# Tuning a helical minibinder against a PRC-barrel protein

The target is a PRC-barrel domain-containing protein from Halobacteria, and the sequence used here may be a single domain of it. Its binding site spans strands, loops and helices, with arginines and a tyrosine in one region and aspartates and glutamates in another.

Target sequence: MTVELSKGDREKTVVSGNERIGVVTDVRGGRAYVDPEWDNVDEGLRETLDWTEDDDAHTVEESAFATAQNDELRLRSDLF

The starting minibinder, 75 residues long: SSAEELEELKEELREHRDIDIPKIRRNQKALAAVQASGDSSQESQERIARLKVRIARIKVLLQETMVKMREAAAQ

The two are predicted to dock like this:
Amino acid sequence: MTVELSKGDREKTVVSGNERIGVVTDVRGGRAYVDPEWDNVDEGLRETLDWTEDDDAHTVEESAFATAQNDELRLRSDLF
Amino acid sequence: SSAEELEELKEELREHRDIDIPKIRRNQKALAAVQASGDSSQESQERIARLKVRIARIKVLLQETMVKMREAAAQ
């Protein structure tokens, strides 16, 4: 069961567990572009997502999401 | 128009390429550093494995992008 991203997912909140880690600003080519809330993205999650603050863009592949409901895109718990 | 849609697709594909190439380079540099350290601990070996998997996955994504760019150029 795989989440399929679309432009309709813009403005949804990306969540991991109980943390809101950012907001989707665009969807292109099966990737969500996210404006991160860095205070909520711990070291483990930064490594898992391969995000650094210096990158020009921060993306999440659609295969990394478990659900896309209720204005939230929820990361899979087995990404660690 | 169909020409405008194609140009938007090409632009998206170039953006993905420009994201993926620096990530590959960064992870290859990290892998080389860990391997050069001579650290043979289990922790170090697990990090090497994770870096290799990550690099391979990004390379697959880049290859898919390049194929799509060639297909778009042929239209």

However plausible they look, all the structures and binding effects here are computed, not measured.

In the starting model, the binder's first helix sets Glu12, Glu15, His16, Ile19 and Asp20 against the region around target Arg28, Arg31 and Tyr33. Further along that helix, Lys23, Arg26 and Asn27 gather around target Asp50. From the second helix, binder Arg50 and Arg54 reach target Glu47. Each design mutates the best sequence so far, called the parent sequence.

## Design 1: p.His16Tyr

Computationally, the binder carrying p.His16Tyr binds comparably to the parent sequence. Binder His16 hydrogen-bonds to the backbone of target Arg28 and rests against Gly29 and Arg31. The larger tyrosine makes no lasting contact, and the contacts do not explain why that loss costs so little. Histidine stays.

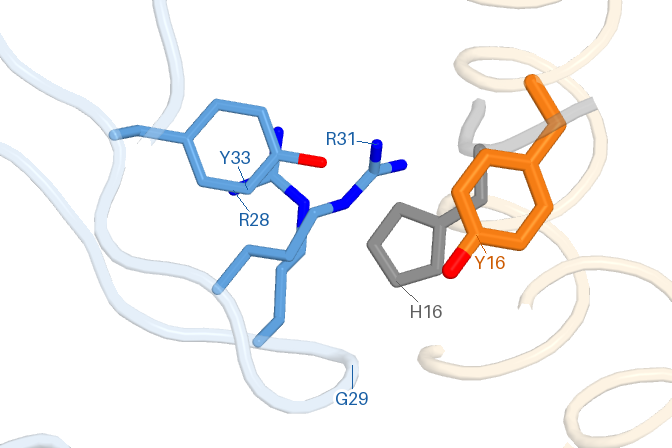
The p.His16Tyr site, with the old side chain in gray, the new one in orange, and target Arg28, Gly29, Arg31 and Tyr33 in blue. In every panel, a dashed line is a polar contact in that particular model; a bond that most other predictions lack is treated as absent in the text.

## Design 2: p.Lys23Ala

As a result of p.Lys23Ala, predicted affinity decreases. Binder Lys23 donates a hydrogen bond to the backbone of target Asp50, in an acidic loop. The alanine variant cannot be placed reliably on the target, perhaps because a methyl group has neither the reach nor a donor for that bond. The mutation is dropped.

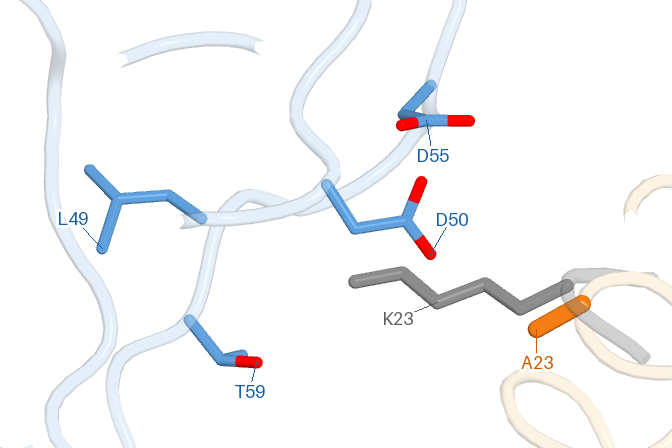
The p.Lys23Ala variant laid onto the earlier pose, beside target Leu49, Asp50, Asp55 and Thr59.

## Design 3: p.Arg26Glu, p.Ile58Val and p.Leu61Phe

Together, p.Arg26Glu, p.Ile58Val and p.Leu61Phe give essentially no predicted change from the parent sequence. Reversing the charge at binder position 26 removes salt bridges to target Asp50 and Asp55, and the smaller Val58 loses a marginal contact with Asp50.

The pose shifts, however. Binder Phe61 lies against target Gly30, Arg31 and Glu61, binder Lys23 gains a salt bridge to Asp50, and binder His16 hydrogen-bonds to Arg31. Gains may offset losses, and the parent sequence stands.

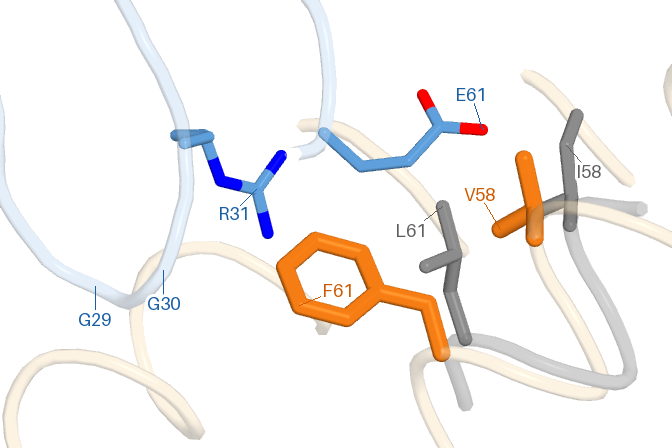
Mutations p.Leu61Phe and p.Ile58Val with target Gly29, Gly30, Arg31 and Glu61, the old binder laid onto the new pose.

## Design 4: p.Lys23His

With p.Lys23His, the binder's modelled hold on the target loosens. Lysine bonds to the backbone of target Asp50, whereas this variant has no dependable docking position. Histidine is shorter and mostly uncharged, which may make it a less reliable partner for the acidic loop. Lysine stays.

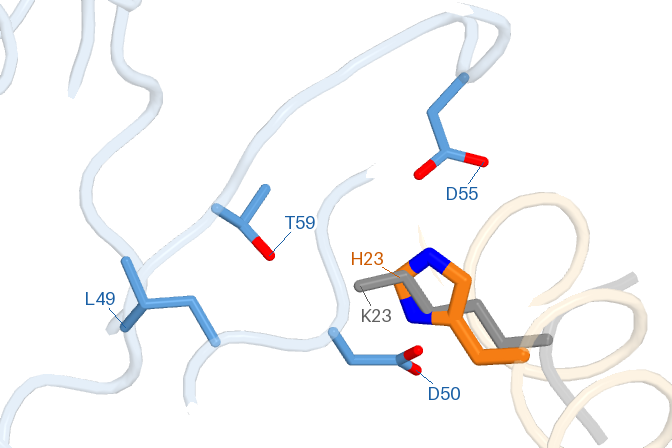
The p.Lys23His site with target Leu49, Asp50, Asp55 and Thr59.

## Design 5: p.Glu15Gln, p.Lys23His and p.Ile58His

Applied to the parent sequence, p.Glu15Gln, p.Lys23His and p.Ile58His are predicted to be roughly binding-neutral. Binder Gln15 trades a salt bridge with target Arg28 for hydrogen bonds and packing with both Arg28 and Tyr33. Binder His23 keeps the backbone bond to target Asp50, which His58 only grazes, and binder His16 gains a bond to target Arg31.

Histidine at position 23 is therefore tolerated in this company, though neither companion can be credited alone. The set is not kept.

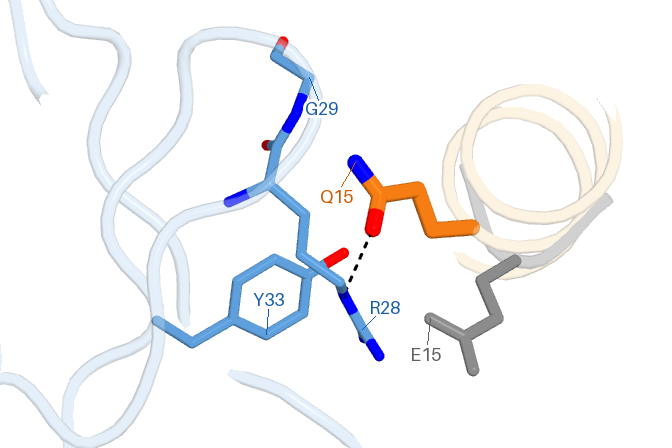
The p.Glu15Gln site with target Arg28, Gly29 and Tyr33.

## Design 6: p.Lys23Phe and p.Leu61Lys

There is reason to expect that p.Lys23Phe with p.Leu61Lys makes binding weaker. Phenylalanine cannot supply the hydrogen bond to the backbone of target Asp50. Binder Lys61 introduces a charge where leucine brushes target Arg31 and Glu61. No trustworthy complex emerges to separate these effects, and both mutations are discarded.

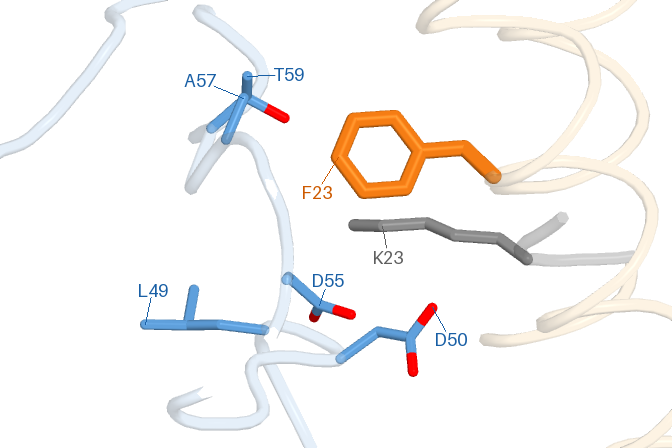
The p.Lys23Phe site with target Leu49, Asp50, Asp55, Ala57 and Thr59.

## Design 7: p.Ile19Trp, p.Lys23His and p.Arg26Tyr

Computationally, the binder carrying p.Ile19Trp, p.Lys23His and p.Arg26Tyr compares unfavorably with the parent sequence. Its placement is uncertain. Tryptophan may be too bulky where isoleucine meets target Tyr33 and Ala57, while the other mutations remove positive charge facing target Asp50 and Asp55. None is retained.

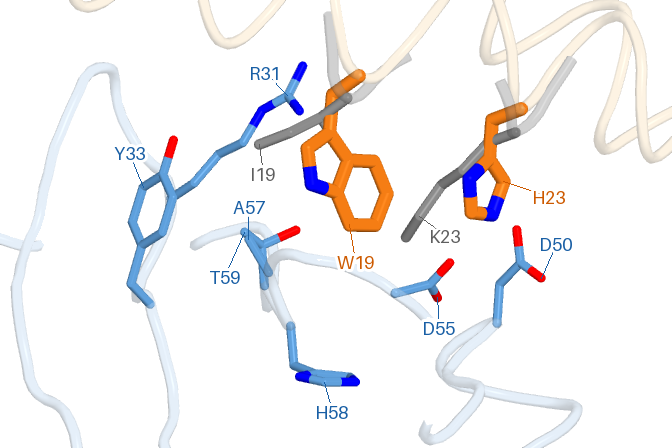
Mutations p.Ile19Trp and p.Lys23His laid onto the earlier pose, with target residues including Tyr33, Asp50, Asp55 and Ala57.

## Design 8: p.Ile58Phe and p.Leu61Ile

As a result of p.Ile58Phe and p.Leu61Ile, predicted affinity increases. Both original residues, on the binder's second helix, only skim the target. Now Phe58 presses against target Asp50 and Ile61 against target Glu61, suggesting a closer fit.

Binder Lys23 adds a hydrogen bond to the backbone of target Leu49, and binder Thr65 bonds to target Arg31. Binder Ile19, Arg26 and Asn27 lose contacts with target Tyr33, Asp55 and Asp50, respectively. The pair is carried forward.

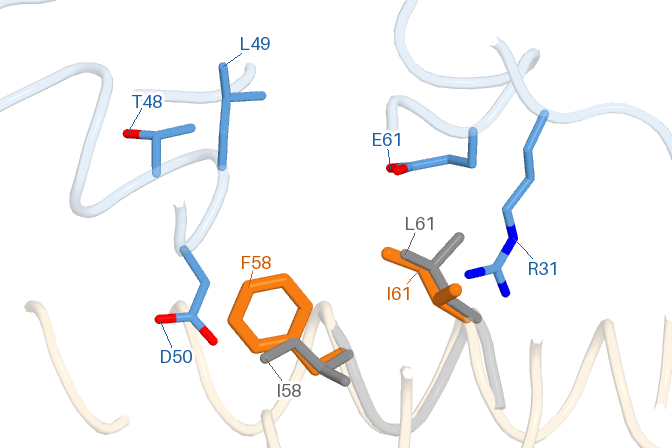
Mutations p.Leu61Ile and p.Ile58Phe with target Arg31, Thr48, Leu49, Asp50 and Glu61, the old binder laid onto the new pose.

## Design 9: p.His16Gln

With p.His16Gln, the computed hold on the target loosens. Histidine bonds to the backbone of target Arg28 and lies against Gly29 and Arg31, but the glutamine variant finds no convincing position. Glutamine can also donate hydrogen bonds, so its flexibility or geometry may be the trouble. It is set aside.

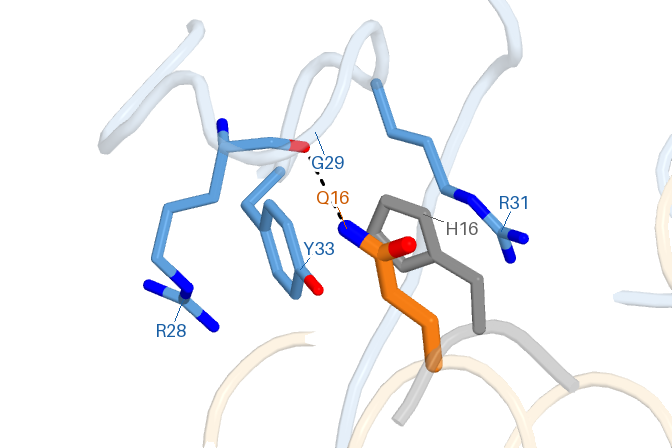
The p.His16Gln site with target Arg28, Gly29, Arg31 and Tyr33.

## Design 10: p.Leu9Tyr and p.Lys23Tyr

Applied to the parent sequence, p.Leu9Tyr and p.Lys23Tyr strongly disfavor predicted binding, and the complex becomes uncertain. Binder Leu9 scarcely reaches target Gly29, whereas Lys23 bonds to the backbone of target Leu49 and leans on Asp50. Losing lysine is the likelier cause, although this design does not isolate it. Neither mutation is kept.

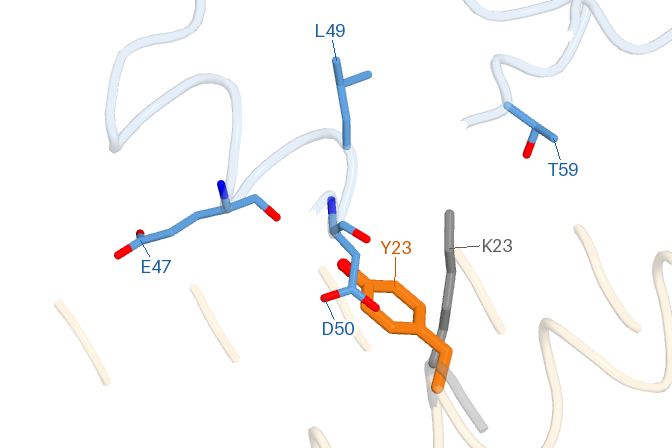
Mutation p.Lys23Tyr laid onto the earlier pose, beside target Glu47, Leu49, Asp50 and Thr59.

## Design 11: p.Asp20Lys and p.Pro22Ser

There is reason to expect that p.Asp20Lys with p.Pro22Ser makes binding much weaker. Binder Asp20 forms a salt bridge with target Arg31, while Pro22 has no regular partner. Lysine would put like charges together, a plausible penalty, though there is no reliable model of this complex to confirm it. The parent sequence stands.

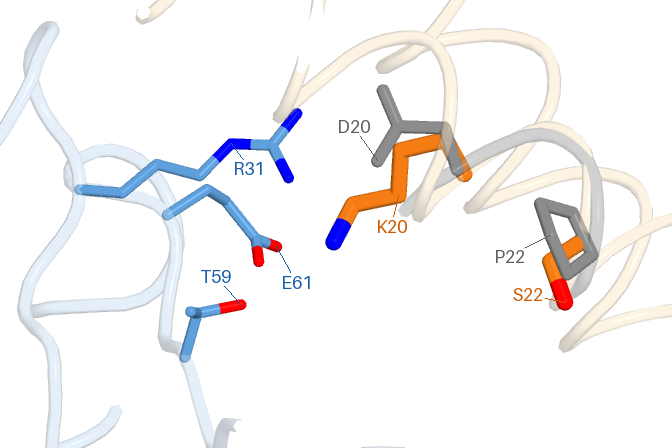
Mutations p.Asp20Lys and p.Pro22Ser laid onto the earlier pose, with target Arg31, Thr59 and Glu61.

## Design 12: p.His16Asn

Computationally, the binder carrying p.His16Asn binds far more favorably than the parent sequence. Asparagine preserves the bond to the backbone of target Arg28 and the packing against Arg31, and adds a hydrogen bond to Tyr33. Its amide, one carbon shorter than glutamine's, seems well sized for this spot.

Nearby, binder Glu12 gains salt bridges to target Lys7 and Arg28, and binder Leu13 settles against target Gly29. Some contacts with target Glu47, Leu49 and Asp50 lapse. Asn16 joins the parent sequence.

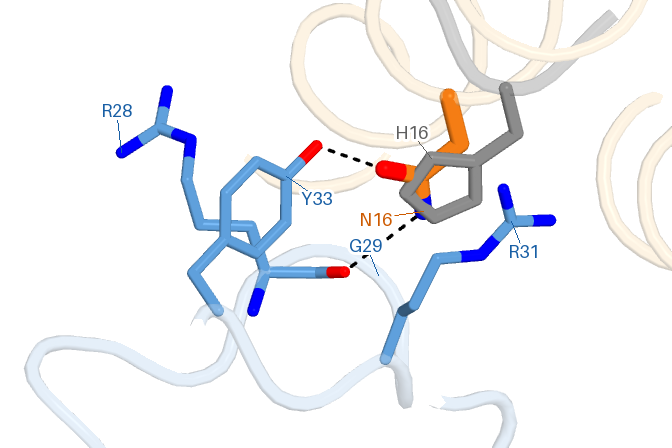
The p.His16Asn site with target Arg28, Gly29, Arg31 and Tyr33.

## Design 13: p.Glu64Arg

As a result of p.Glu64Arg, predicted affinity falls sharply. Binder Glu64, on the second helix, only grazes target Ser63, while arginine forms salt bridges with target Glu61 and Glu62. But binder Arg57 loses its own bridge to Glu61, and binder Glu12 and Leu13 lose a bridge to target Arg28 and packing against Gly29.

The arginines may compete, though other contacts are gained and the size of the drop is not fully explained. Glutamate stays.

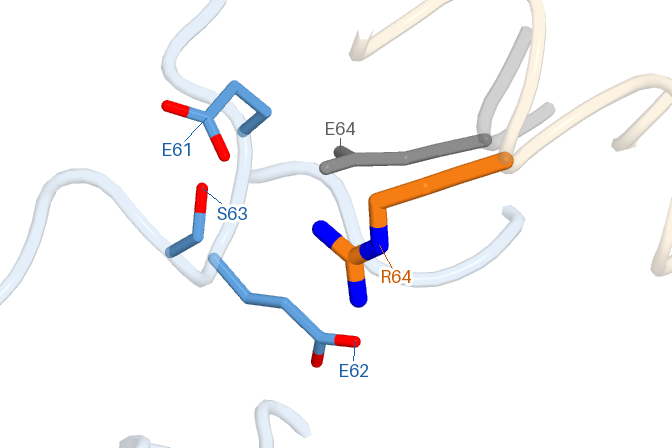
The p.Glu64Arg site with target Glu61, Glu62 and Ser63.

## Design 14: p.Glu12Asp, p.Gln42Pro and p.Arg47Leu

Together, p.Glu12Asp, p.Gln42Pro and p.Arg47Leu are a predicted improvement on the parent sequence. The shorter Asp12 still rests against target Arg28, but here lacks glutamate's salt bridges and its bond to the Gly29 backbone. Binder positions 42 and 47 make no sustained target contact before or after.

Binder Lys23, Arg26 and Arg54 regain contacts with target Leu49, Asp50 and Glu47, while Lys23 gives up bonds to Asp50 and Asp55. No clear cause stands out, and all three mutations are carried forward.

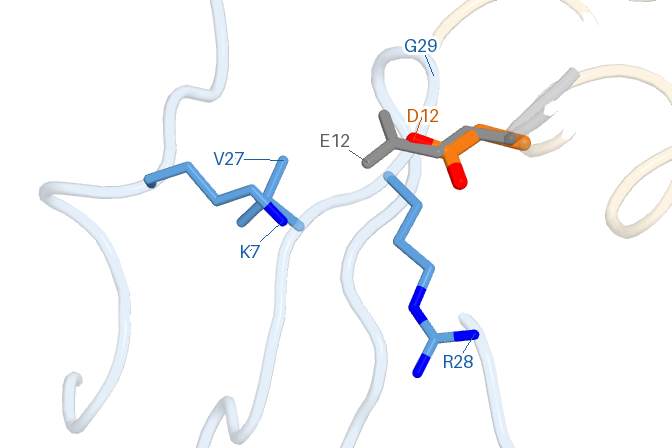
The p.Glu12Asp site with target Lys7, Val27, Arg28 and Gly29.

## Design 15: p.Ile19Arg, p.Asp20Gln and p.Phe58Arg

With p.Ile19Arg, p.Asp20Gln and p.Phe58Arg, the modelled hold loosens greatly, leaving no credible bound arrangement. The mutations replace hydrophobic side chains lying against target Tyr33 and Asp50, and neutralize the salt-bridge partner of target Arg31. Any of these changes could contribute, and none is kept.

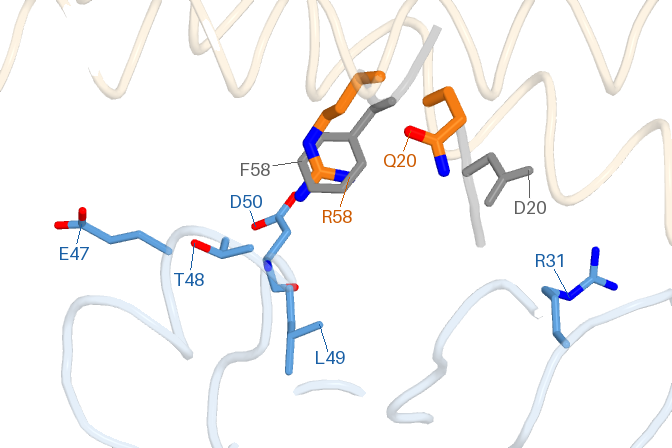
Mutations p.Phe58Arg and p.Asp20Gln with target Arg31, Glu47, Thr48, Leu49 and Asp50.

## Design 16: p.Pro22Phe

Applied to the parent sequence, p.Pro22Phe favors predicted binding. Neither residue keeps contact with the target. Elsewhere, binder Glu64 gains a hydrogen bond to target Ser63, and binder Arg54 loses a salt bridge to target Glu47.

Proline interrupts helical hydrogen bonding, so replacing it may steady the first helix. Serine here came only alongside p.Asp20Lys, which could have masked any benefit. Phe22 is carried forward.

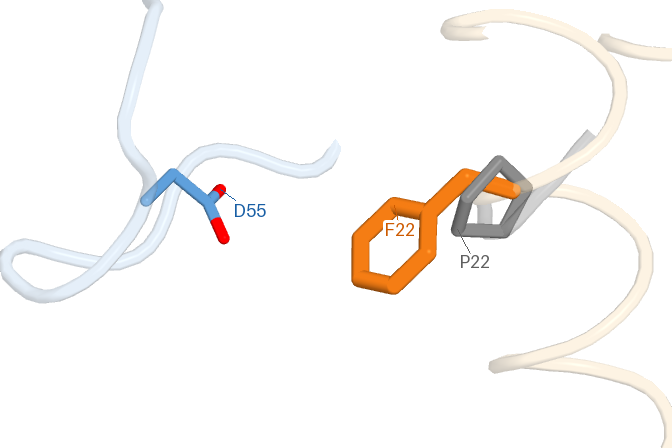
The p.Pro22Phe site with target Asp55.

## Design 17: p.Leu13Ile and p.Asn16Tyr

There is reason to expect that p.Leu13Ile with p.Asn16Tyr makes binding much weaker. Binder Ile13 loses leucine's contact with target Gly29. Tyr16 keeps the hydrogen bonds to target Arg28 and Tyr33 and packs more widely, but binder Ile19 parts from Tyr33. The ring may crowd its neighbors, though the two mutations cannot be separated. Both are dropped.

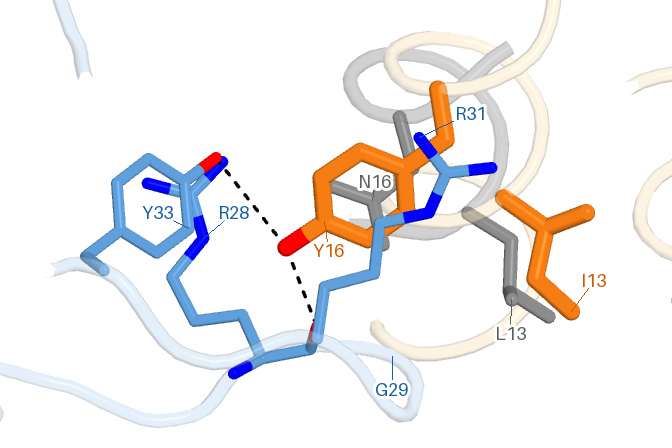
Mutations p.Asn16Tyr and p.Leu13Ile with target Arg28, Gly29, Arg31 and Tyr33.

## The final sequence

Design 16 is the best overall, with a confidently modelled interface and far better predicted binding than the start. It carries p.Glu12Asp, p.His16Asn, p.Pro22Phe, p.Gln42Pro, p.Arg47Leu, p.Ile58Phe and p.Leu61Ile.

Final sequence: SSAEELEELKEDLRENRDIDIFKIRRNQKALAAVQASGDSSPESQELIARLKVRIARFKVILQETMVKMREAAAQ

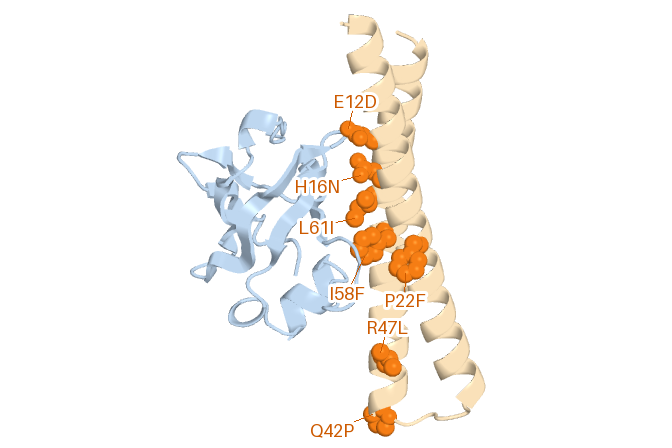
The final complex, with the target in pale blue, the binder in pale orange and side chains that differ from the start as orange spheres.

## What this target wants from a binder

Around target Arg28, Arg31 and Tyr33, the predictions favor a compact hydrogen-bonding residue flanked by acids. Binder Asn16 gives the clearest single gain. In the final model, binder Asp12 and Glu15 pair with Arg28 and Asp20 with Arg31, while Leu13 and Ile19 supply aliphatic packing.

Facing the target's acidic region, they favor long, positive hydrogen-bond donors: binder Lys23 and Arg26 at the Asp50 loop, Arg50 and Arg54 at Glu47, and Arg57 and Lys68 at Glu61 and Glu62. They also favor the binder's hydrophobic Phe58 and Ile61 as a pair, and phenylalanine over proline at position 22.

The predictions argue against glutamine at binder position 16, alanine or histidine alone at 23, and arginine at 64, despite its new salt bridges. Less directly, the combined mutations warn against removing the acid at 20, placing tryptophan or arginine at 19, or putting phenylalanine or tyrosine at 23.